Mutating an antibody Fv against a basic site on a pyridoxamine 5'-phosphate oxidase domain protein

A surface crowded with lysine and arginine poses a problem of solvation: a binder that covers those charges must make up for the water it displaces. Such a patch, with a tryptophan in its midst, was the site on this target, a pyridoxamine 5'-phosphate oxidase N-terminal domain-containing protein from Actinomycetes.

Target sequence: MSVIDEIGRSKHVSLVTFKRDGTGVATPVWHVTEGNELYVVSEAKAWKVKRVRNTGRAEVTVCDLRGRIAPGAASAKGTARLLDEAGTAAAREKLARKYVSSRVGNWFARLLHLRRPPLVAIAVTL

Starting Fv: VH: QVQLQESGAGLVKPSETLSLTCGVAGGSISDANLSWIRQPPGKGLEWIGEILDEDTTYYNPSLKSRVTISVDTSKSQFSLKLSSVTAADTAVYYCARSEDGDSDSNAFDYWGQGTLVTVSS VL: DIQMTQSPSILSASVGDRVTITCRASQSIGNRLAWYQQKPGKAPTLVIYDASKLYSGVPSRFSGTESGTEFTLTISSLQPDDFATYYCQQYRYDSYTFGQGTKLEIK

Computed backbone of the complex, before any changes:
């Protein structure tokens, strides 16, 4: 089973995005994988979005809800880009399907049906 | 240490344009999200808008038709223009900054001292 | 737009008291809420961010909690330096909004 397959099966990854000075900042995120691409939906004003816009670099590691990483957890490096409005809508729909059947997924689905903050999808090519 | 300083005319005539500049020292302007916030004398705080970079701005919907925020990264400055002012626009104007941190928080961790702008004939 | 409603508008208290200020959002904002302290003639200063995280240099007697759309700021033992006006502010959406403020006064 490939590292990408292990990442795709997980509920959370620690998404590392980088400041211009090379400093990495890790945040635990929900994600969905298709092929060698991993999608994350974020608030448009989040610092991870600005970091992706500035540097386009990302790393992902399987983690728990709080971002804690177990020894030997699956990890991959990649490049990241921001998706347009149509791509963001598609990514949101994929994420909603993945997480609908859990307590966390129920919370995310309710968020999708209420007035929403501005959102943008990040696509990471692994 | 990051420091913010507002500057501009303290008196503006009705119907004219209020124009302020905020200088940013001690940090990169391109690594921060920068906002204008105002406070009428004796009243609460009102967010005017913010600029994330030269291409990305957000404005308070109640002010959007009259407000422009811009940034000059070469001078480490960002500015506010508020057109067609009335007495209701008299306020202390603050610039404020949020900094990239561990939590993706956009809370304002640094504020300028504020500058009073009076709209009067 | 998201309305932020603070209560009470004015709170009278004595040094040593435990005080609680409440802020209610008109819809869900997640944990994207800050608390600011403002003294007369001064700019606001950040106290709490992300609903419950203490900003660097702020005394540990300050704390924040959230329950749904209701947020609280608590000062466990009020000190003379804590008499000020407090504002909550949401930063979840593309337009940020402040509560109307709570003035904390000496009783």
């Amino acid at each position: 089973m490939s590292v990408i397959d292990e990442i795709g099966r997980s509920k959370h990854v620690s998404l590392v995005t980088f400041k211009r000075d090379g400093t990495g900042v890790a945040t635990p995120v929900w994600h969905v994988t298709e092929g060698n691409e991993l999608y994350v939906v974020s608030e448009a004003k989040a610092w991870k979005v600005k970091r992706v816009r500035n540097t386009g670099r990302a790393e992902v590691t399987v983690c728990d809800l709080r971002g804690r990483i177990a020894p030997g957890a699956a990890s991959a490096k990649g490049t990241a880009r921001l998706l347009d409005e149509a791509g963001t809508a598609a990514a949101r729909e994929k994420l909603a399907r993945k997480y609908v059947s859990s307590r966390v997924g129920n919370w995310f689905a309710r968020l999708l049906h209420l007035r929403r903050p501005p959102l943008v999808a990040i696509a990471v090519t692994l | 240490q990051v420091q913010l300083q507002e500057s501009g005319a303290g008196l503006v005539k009705p119907s004219e344009t209020l124009s302020l500049t905020c200088g940013v020292a001690g940090g990169s302007i391109s690594d921060a999200n920068l906002s204008w916030i105002r406070q009428p004398p004796g009243k609460g705080l009102e967010w005017i808008g913010e600029i994330l970079d030269e291409d990305t701005t957000y404005y308070n919907p109640s002010l959007k038709s009259r407000v422009t925020i811009s940034v000059d990264t070469s001078k480490s400055q960002f500015s506010l223009k508020l057109s067609s002012v009335t007495a209701a626009d008299t306020a202390v104007y603050y610039c404020a900054r949020s900094e990239d941190g561990d939590s993706d928080s956009n809370a304002f961790d640094y504020w300028g001292q504020g500058t009073l702008v009076t709209v009067s004939s | 737009d998201i309305q932020m409603t603070q209560s009470p508008s004015i709170l009278s208290a004595s040094v040593g008291d435990r005080v609680t200020i409440t802020c209610r959002a008109s819809q869900s904002i997640g944990n994207r809420l800050a608390w600011y302290q403002q003294k007369p003639g001064k700019a606001p200063t950040l106290v709490i961010y992300d609903a419950s995280k203490l900003y660097s240099g702020v005394p540990s007697r300050f704390s924040g909690t959230e329950s749904g759309t209701e947020f609280t700021l608590t000062i466990s033992s009020l000190q003379p330096d804590d008499f000020a006006t407090y504002y909550c502010q949401q930063y979840r959406y593309d337009s940020y909004t402040f509560g109307q403020g709570t003035k904390l006064e000496i009783k």

All structures and binding outcomes here were computed, and none was measured. Numbering runs sequentially along each chain rather than by an antibody scheme. Binder residues are marked heavy or light, and the rest belong to the target. Each design was built on the best one so far, called the working design.

1. Mutating N to M at position 33 of the heavy chain, in CDR-H1, was predicted to strengthen binding over the starting Fv. The asparagine had rested against W47 and hydrogen-bonded to K50, whereas methionine packed against both. A flexible, nonpolar side chain probably suited the indole ring and the lysine's hydrocarbon stem. Heavy S98 also came against W47, while light R32 lost its salt bridge to E43. This became the working design.

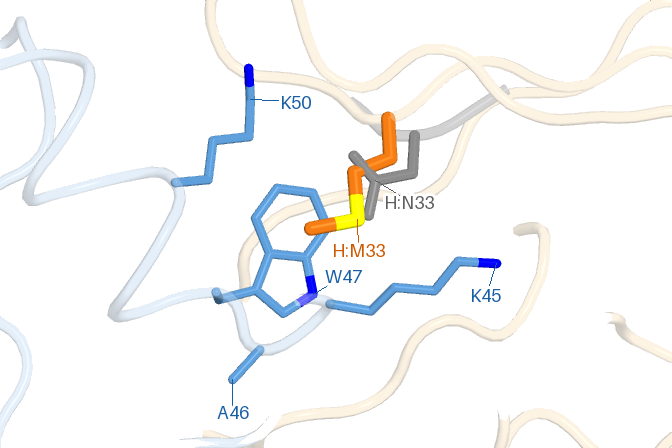
Heavy N to M at position 33 with target K45, A46, W47 and K50; close-ups show the old side chain in gray, the new in orange and target residues in blue. Here and below, any dashes link polar atoms that lie close in one sampled model; the text counts only contacts that most of the models share.

2. With S to I at position 98 of the heavy chain, in CDR-H3, the Fv scored below the working design. Both residues touched W47, so the added bulk found no new partner, and heavy D53 stopped packing against R53. Light R32 regained its salt bridge to E43, leaving a mixed picture that did not clearly explain the decline.

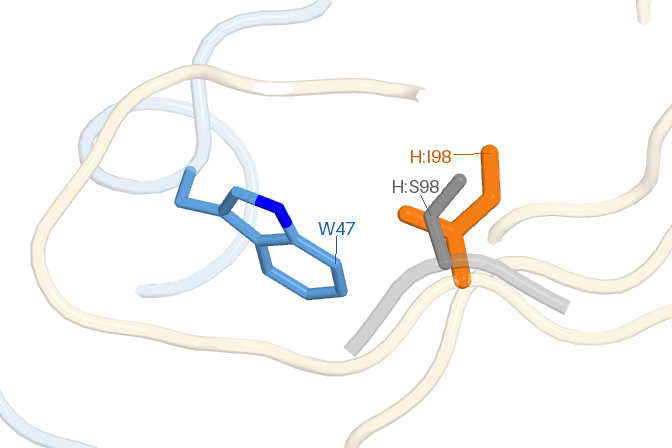
Heavy S to I at position 98 beside target W47.

3. Changing D to W at position 94 of the light chain, in CDR-L3, was predicted to weaken binding. Tryptophan preserved the backbone hydrogen bond to K45 and the contact with P118, and added packing against K45. It could not replace the aspartate's salt bridge to R115, which appeared to be worth more than the extra surface.

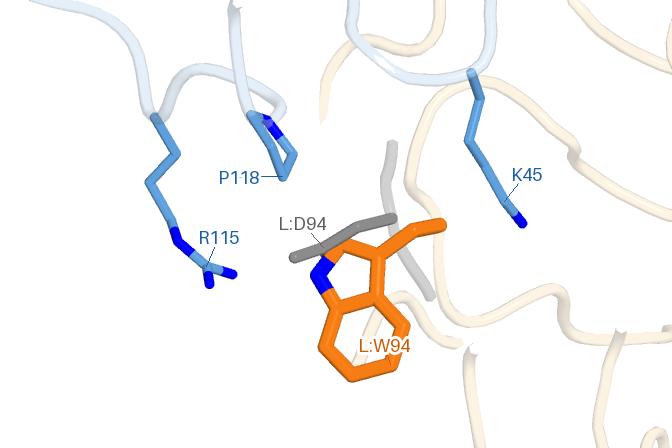
Light D to W at position 94 with target K45, R115 and P118.

4. After D to Y at position 100 of the heavy chain, in CDR-H3, predicted affinity was far lower. The aspartate had formed a salt bridge with R51 and a backbone hydrogen bond to K19, while lying against both and W47. The mutant could not be placed reliably on the target, so its contacts were unknown. Lost charge and added bulk were both plausible causes.

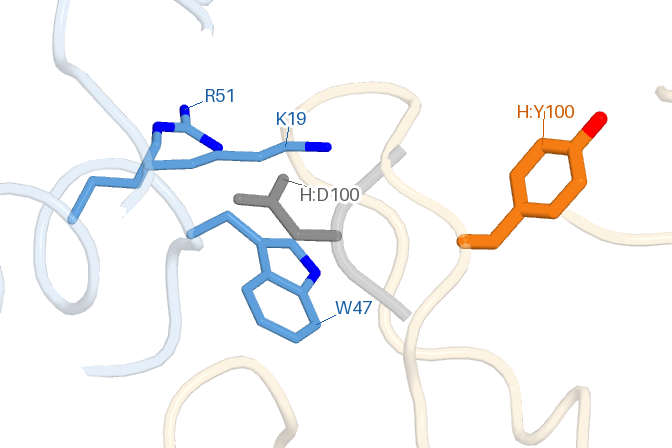
Heavy D to Y at position 100, overlaid on the earlier pose, with target K19, W47 and R51.

5. This design combined E to K at position 50 of the heavy chain with Y to F at position 96 of the light, and scored far below the working design. Both original residues had met K45, the CDR-H2 glutamate through a salt bridge and the CDR-L3 tyrosine through packing. No dependable complex emerged. Charge reversal beside a lysine seemed a likelier cause than a missing hydroxyl, but neither was tested alone.

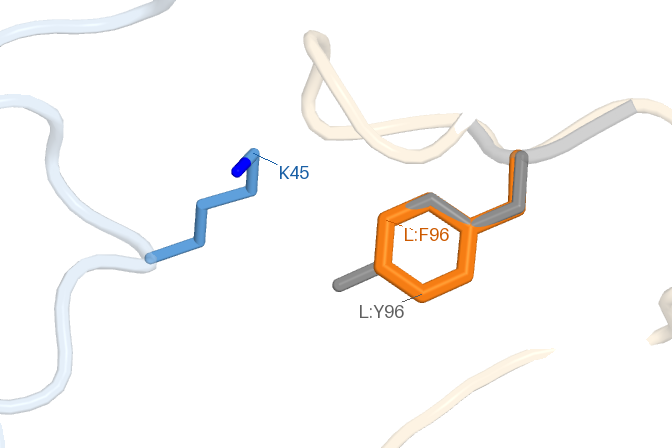
Light Y to F at position 96 beside target K45.

6. Two heavy mutations, E to A at position 50 and D to I at position 100, were together predicted to weaken binding greatly. They removed the carboxylates that had paired with K45 and R51, and the binding geometry became uncertain. Nonpolar side chains presumably offered those charges no compensation, though each mutation's share was unresolved.

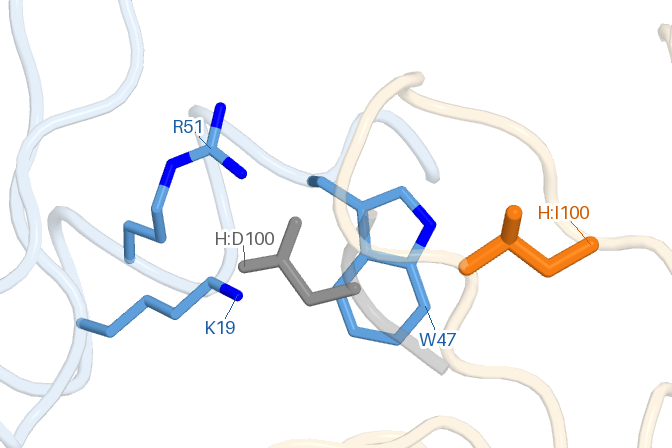
Heavy D to I at position 100, overlaid on the earlier pose, with target K19, W47 and R51.

7. Pairing D to A at position 100 of the heavy chain with S to R at position 95 of the light gave a design far inferior by the score. The CDR-L3 serine had only grazed K45 and R115, and an arginine there may have repelled them. Again the model settled on no trustworthy placement. All three replacements of heavy D100 had now fared badly whatever their size, which pointed to its charge, although two came with another mutation.

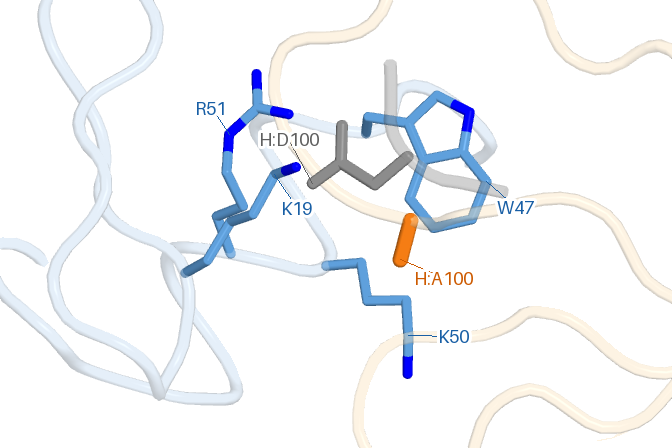
Heavy D to A at position 100, overlaid on the earlier pose, with target K19, W47, K50 and R51.

8. The Fv carrying D to E at position 94 of the light chain was predicted to bind more weakly. Glutamate kept the K45 hydrogen bond and P118 packing but, like tryptophan, lacked the R115 salt bridge. Charge alone was apparently insufficient, as one extra methylene may have carried the carboxylate out of position.

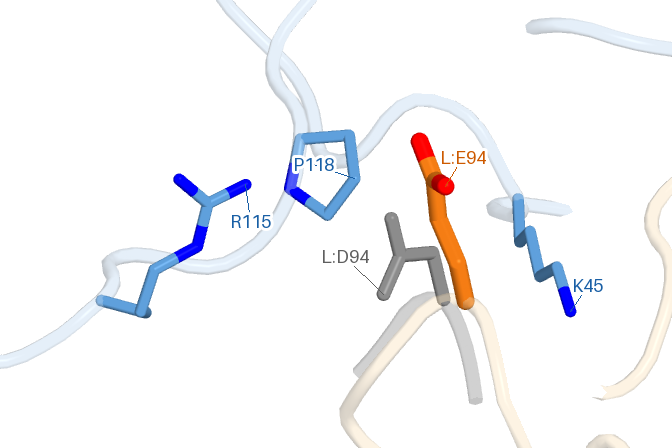
Light D to E at position 94 with target K45, R115 and P118.

9. After N to H at position 106 of the heavy chain, in CDR-H3, predicted affinity was higher. In the working design, the asparagine had scarcely reached K45 and W47. Histidine packed against K45 and hydrogen-bonded to its backbone, suggesting that a larger polar side chain spanned the gap better. Light Y96 also gained a hydrogen bond to K45, although heavy D31 now sat near the like-charged D21. The mutation was carried forward.

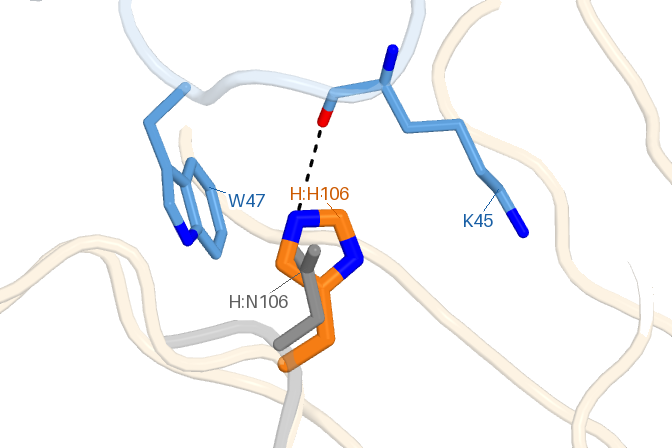
Heavy N to H at position 106 with target K45 and W47.

10. The heavy mutations D to A at position 31 and E to W at position 50 scored far below the new working design. In CDR-H1, alanine escaped the like charge of D21 but gave up packing with K19 and R20 and a hydrogen bond to the R20 backbone. Tryptophan lay against K45 without a salt bridge, and heavy Y58 lost its contact with that lysine. Losing the acid beside K45 was again a plausible, unisolated cause.

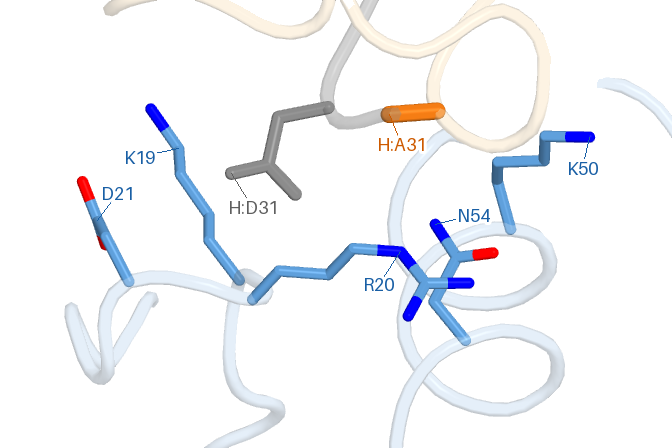
Heavy D to A at position 31 with target K19, R20, D21, K50 and N54.

11. With T to I at position 56 and S to H at position 105, both heavy, the Fv was predicted to bind more tightly. In CDR-H2, isoleucine packed against R53, which threonine had only brushed. In CDR-H3, histidine kept serine's backbone hydrogen bond to W47. New salt bridges joined heavy D31 to R20 and heavy D53 to K50, heavy D104 gained a main-chain hydrogen bond with W47, and heavy D31 no longer crowded D21. Better packing and charge pairing may both have contributed. Neither mutation could be credited separately, and both entered the working design.

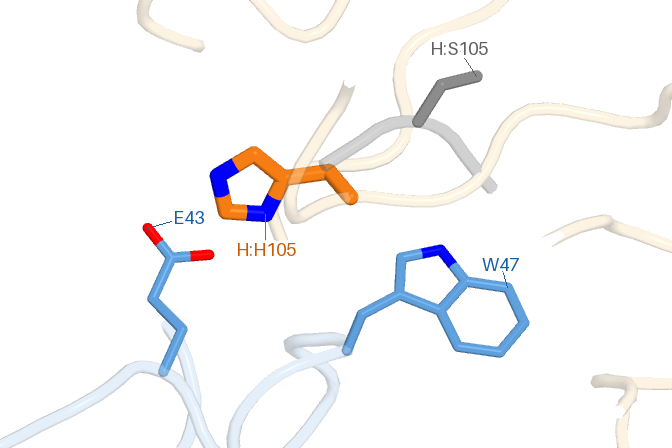
Heavy S to H at position 105 with target E43 and W47.

12. Changing Y to E at position 58 and D to H at position 104, both heavy, was predicted to weaken binding sharply. The CDR-H2 tyrosine had covered K45 and P118, whereas glutamate hardly met K45. The CDR-H3 aspartate had formed salt bridges with K48 and R51, packed against T27 and hydrogen-bonded to the W47 and K48 backbone. Histidine merely skimmed W47. An acid added elsewhere evidently did not make up for these losses.

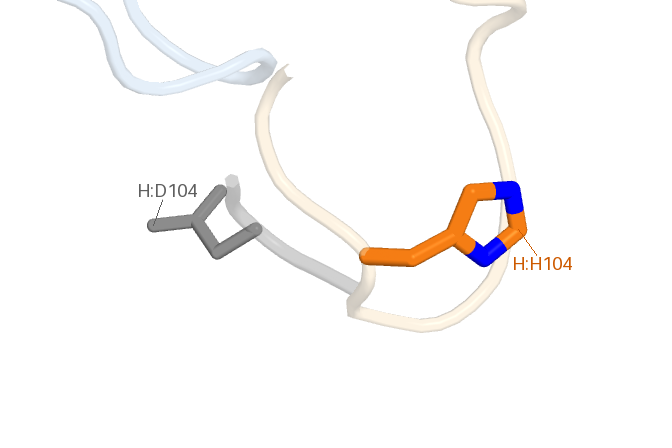
Heavy D to H at position 104, with the old binder overlaid on the new pose.

13. The design with S to G at position 95 of the light chain was inferior by the score. Serine's marginal contacts with K45 and R115 disappeared, light Y93 and light D94 lost their backbone hydrogen bonds to K45, and light D1 lost its salt bridge to R115. A new salt bridge from light D94 to K45 did not compensate. Glycine may have loosened the loop that presented these neighbors.

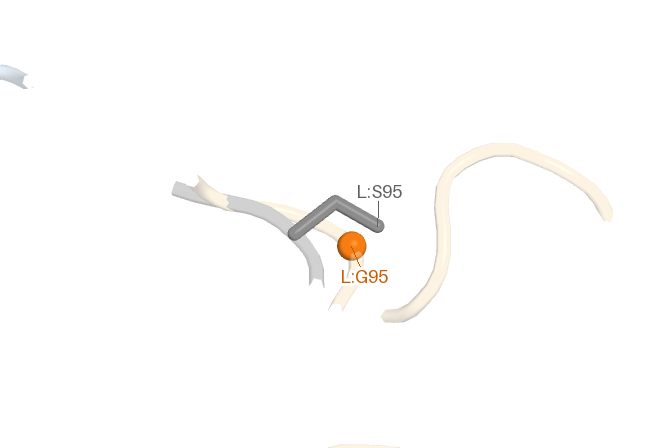
Light S to G at position 95.

14. Combining H to S at position 105 of the heavy chain with R to Q at position 92 of the light lowered predicted affinity. Serine retained the backbone hydrogen bond to W47, but the CDR-L3 glutamine lost arginine's salt bridge to E43 and made only glancing contact with E43 and P117. Heavy D31 also lost its R20 salt bridge, and heavy D104 its hydrogen bonds to the target backbone. Either mutation could have been responsible.

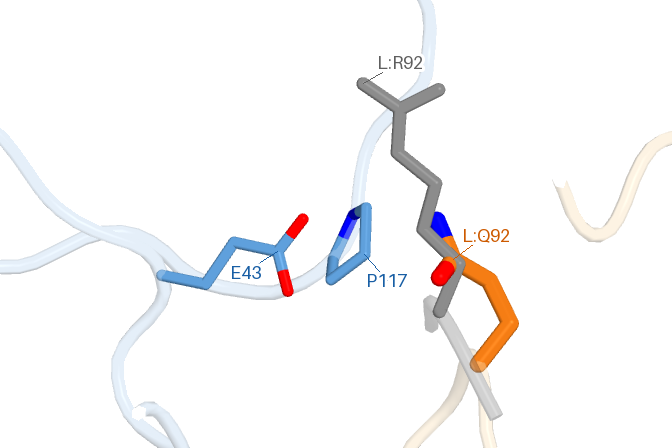
Light R to Q at position 92 with target E43 and P117.

Design 11 was the best overall, scoring far above the starting Fv with a confidently predicted interface. Its mutations were all in the heavy chain: N to M at position 33, T to I at position 56, S to H at position 105 and N to H at position 106.

Final Fv: VH: QVQLQESGAGLVKPSETLSLTCGVAGGSISDAMLSWIRQPPGKGLEWIGEILDEDITYYNPSLKSRVTISVDTSKSQFSLKLSSVTAADTAVYYCARSEDGDSDHHAFDYWGQGTLVTVSS VL: DIQMTQSPSILSASVGDRVTITCRASQSIGNRLAWYQQKPGKAPTLVIYDASKLYSGVPSRFSGTESGTEFTLTISSLQPDDFATYYCQQYRYDSYTFGQGTKLEIK

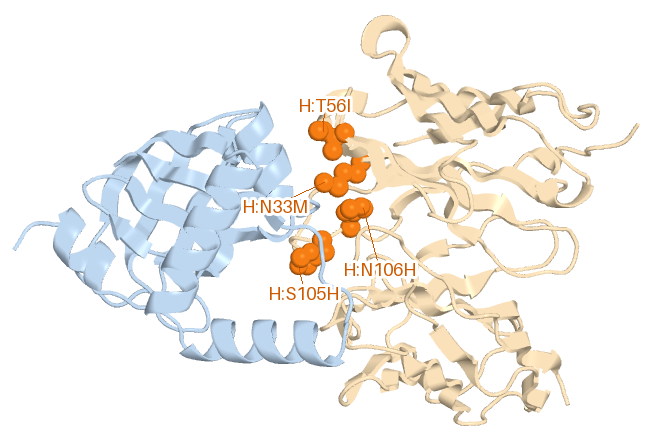
The final complex, with the target in pale blue, the binder in pale orange and side chains that differ from the start as orange spheres.

For this target, the predictions favored precisely placed acids: heavy E50 facing K45, heavy D100 facing R51, heavy D104 facing K48 and R51, and light D94 facing R115. Single mutations supported heavy D100 and light D94, while the evidence for the others, and for light R92 opposite E43, came from paired changes. Around these charges, the predictions favored packing against W47 and the basic side chains, with methionine at heavy 33, histidine at heavy 106, tyrosine retained at heavy 58, and heavy I56 together with heavy H105. They disfavored designs that removed or reversed the paired acids, lengthened light D94, enlarged heavy S98 to isoleucine or put glycine at light 95.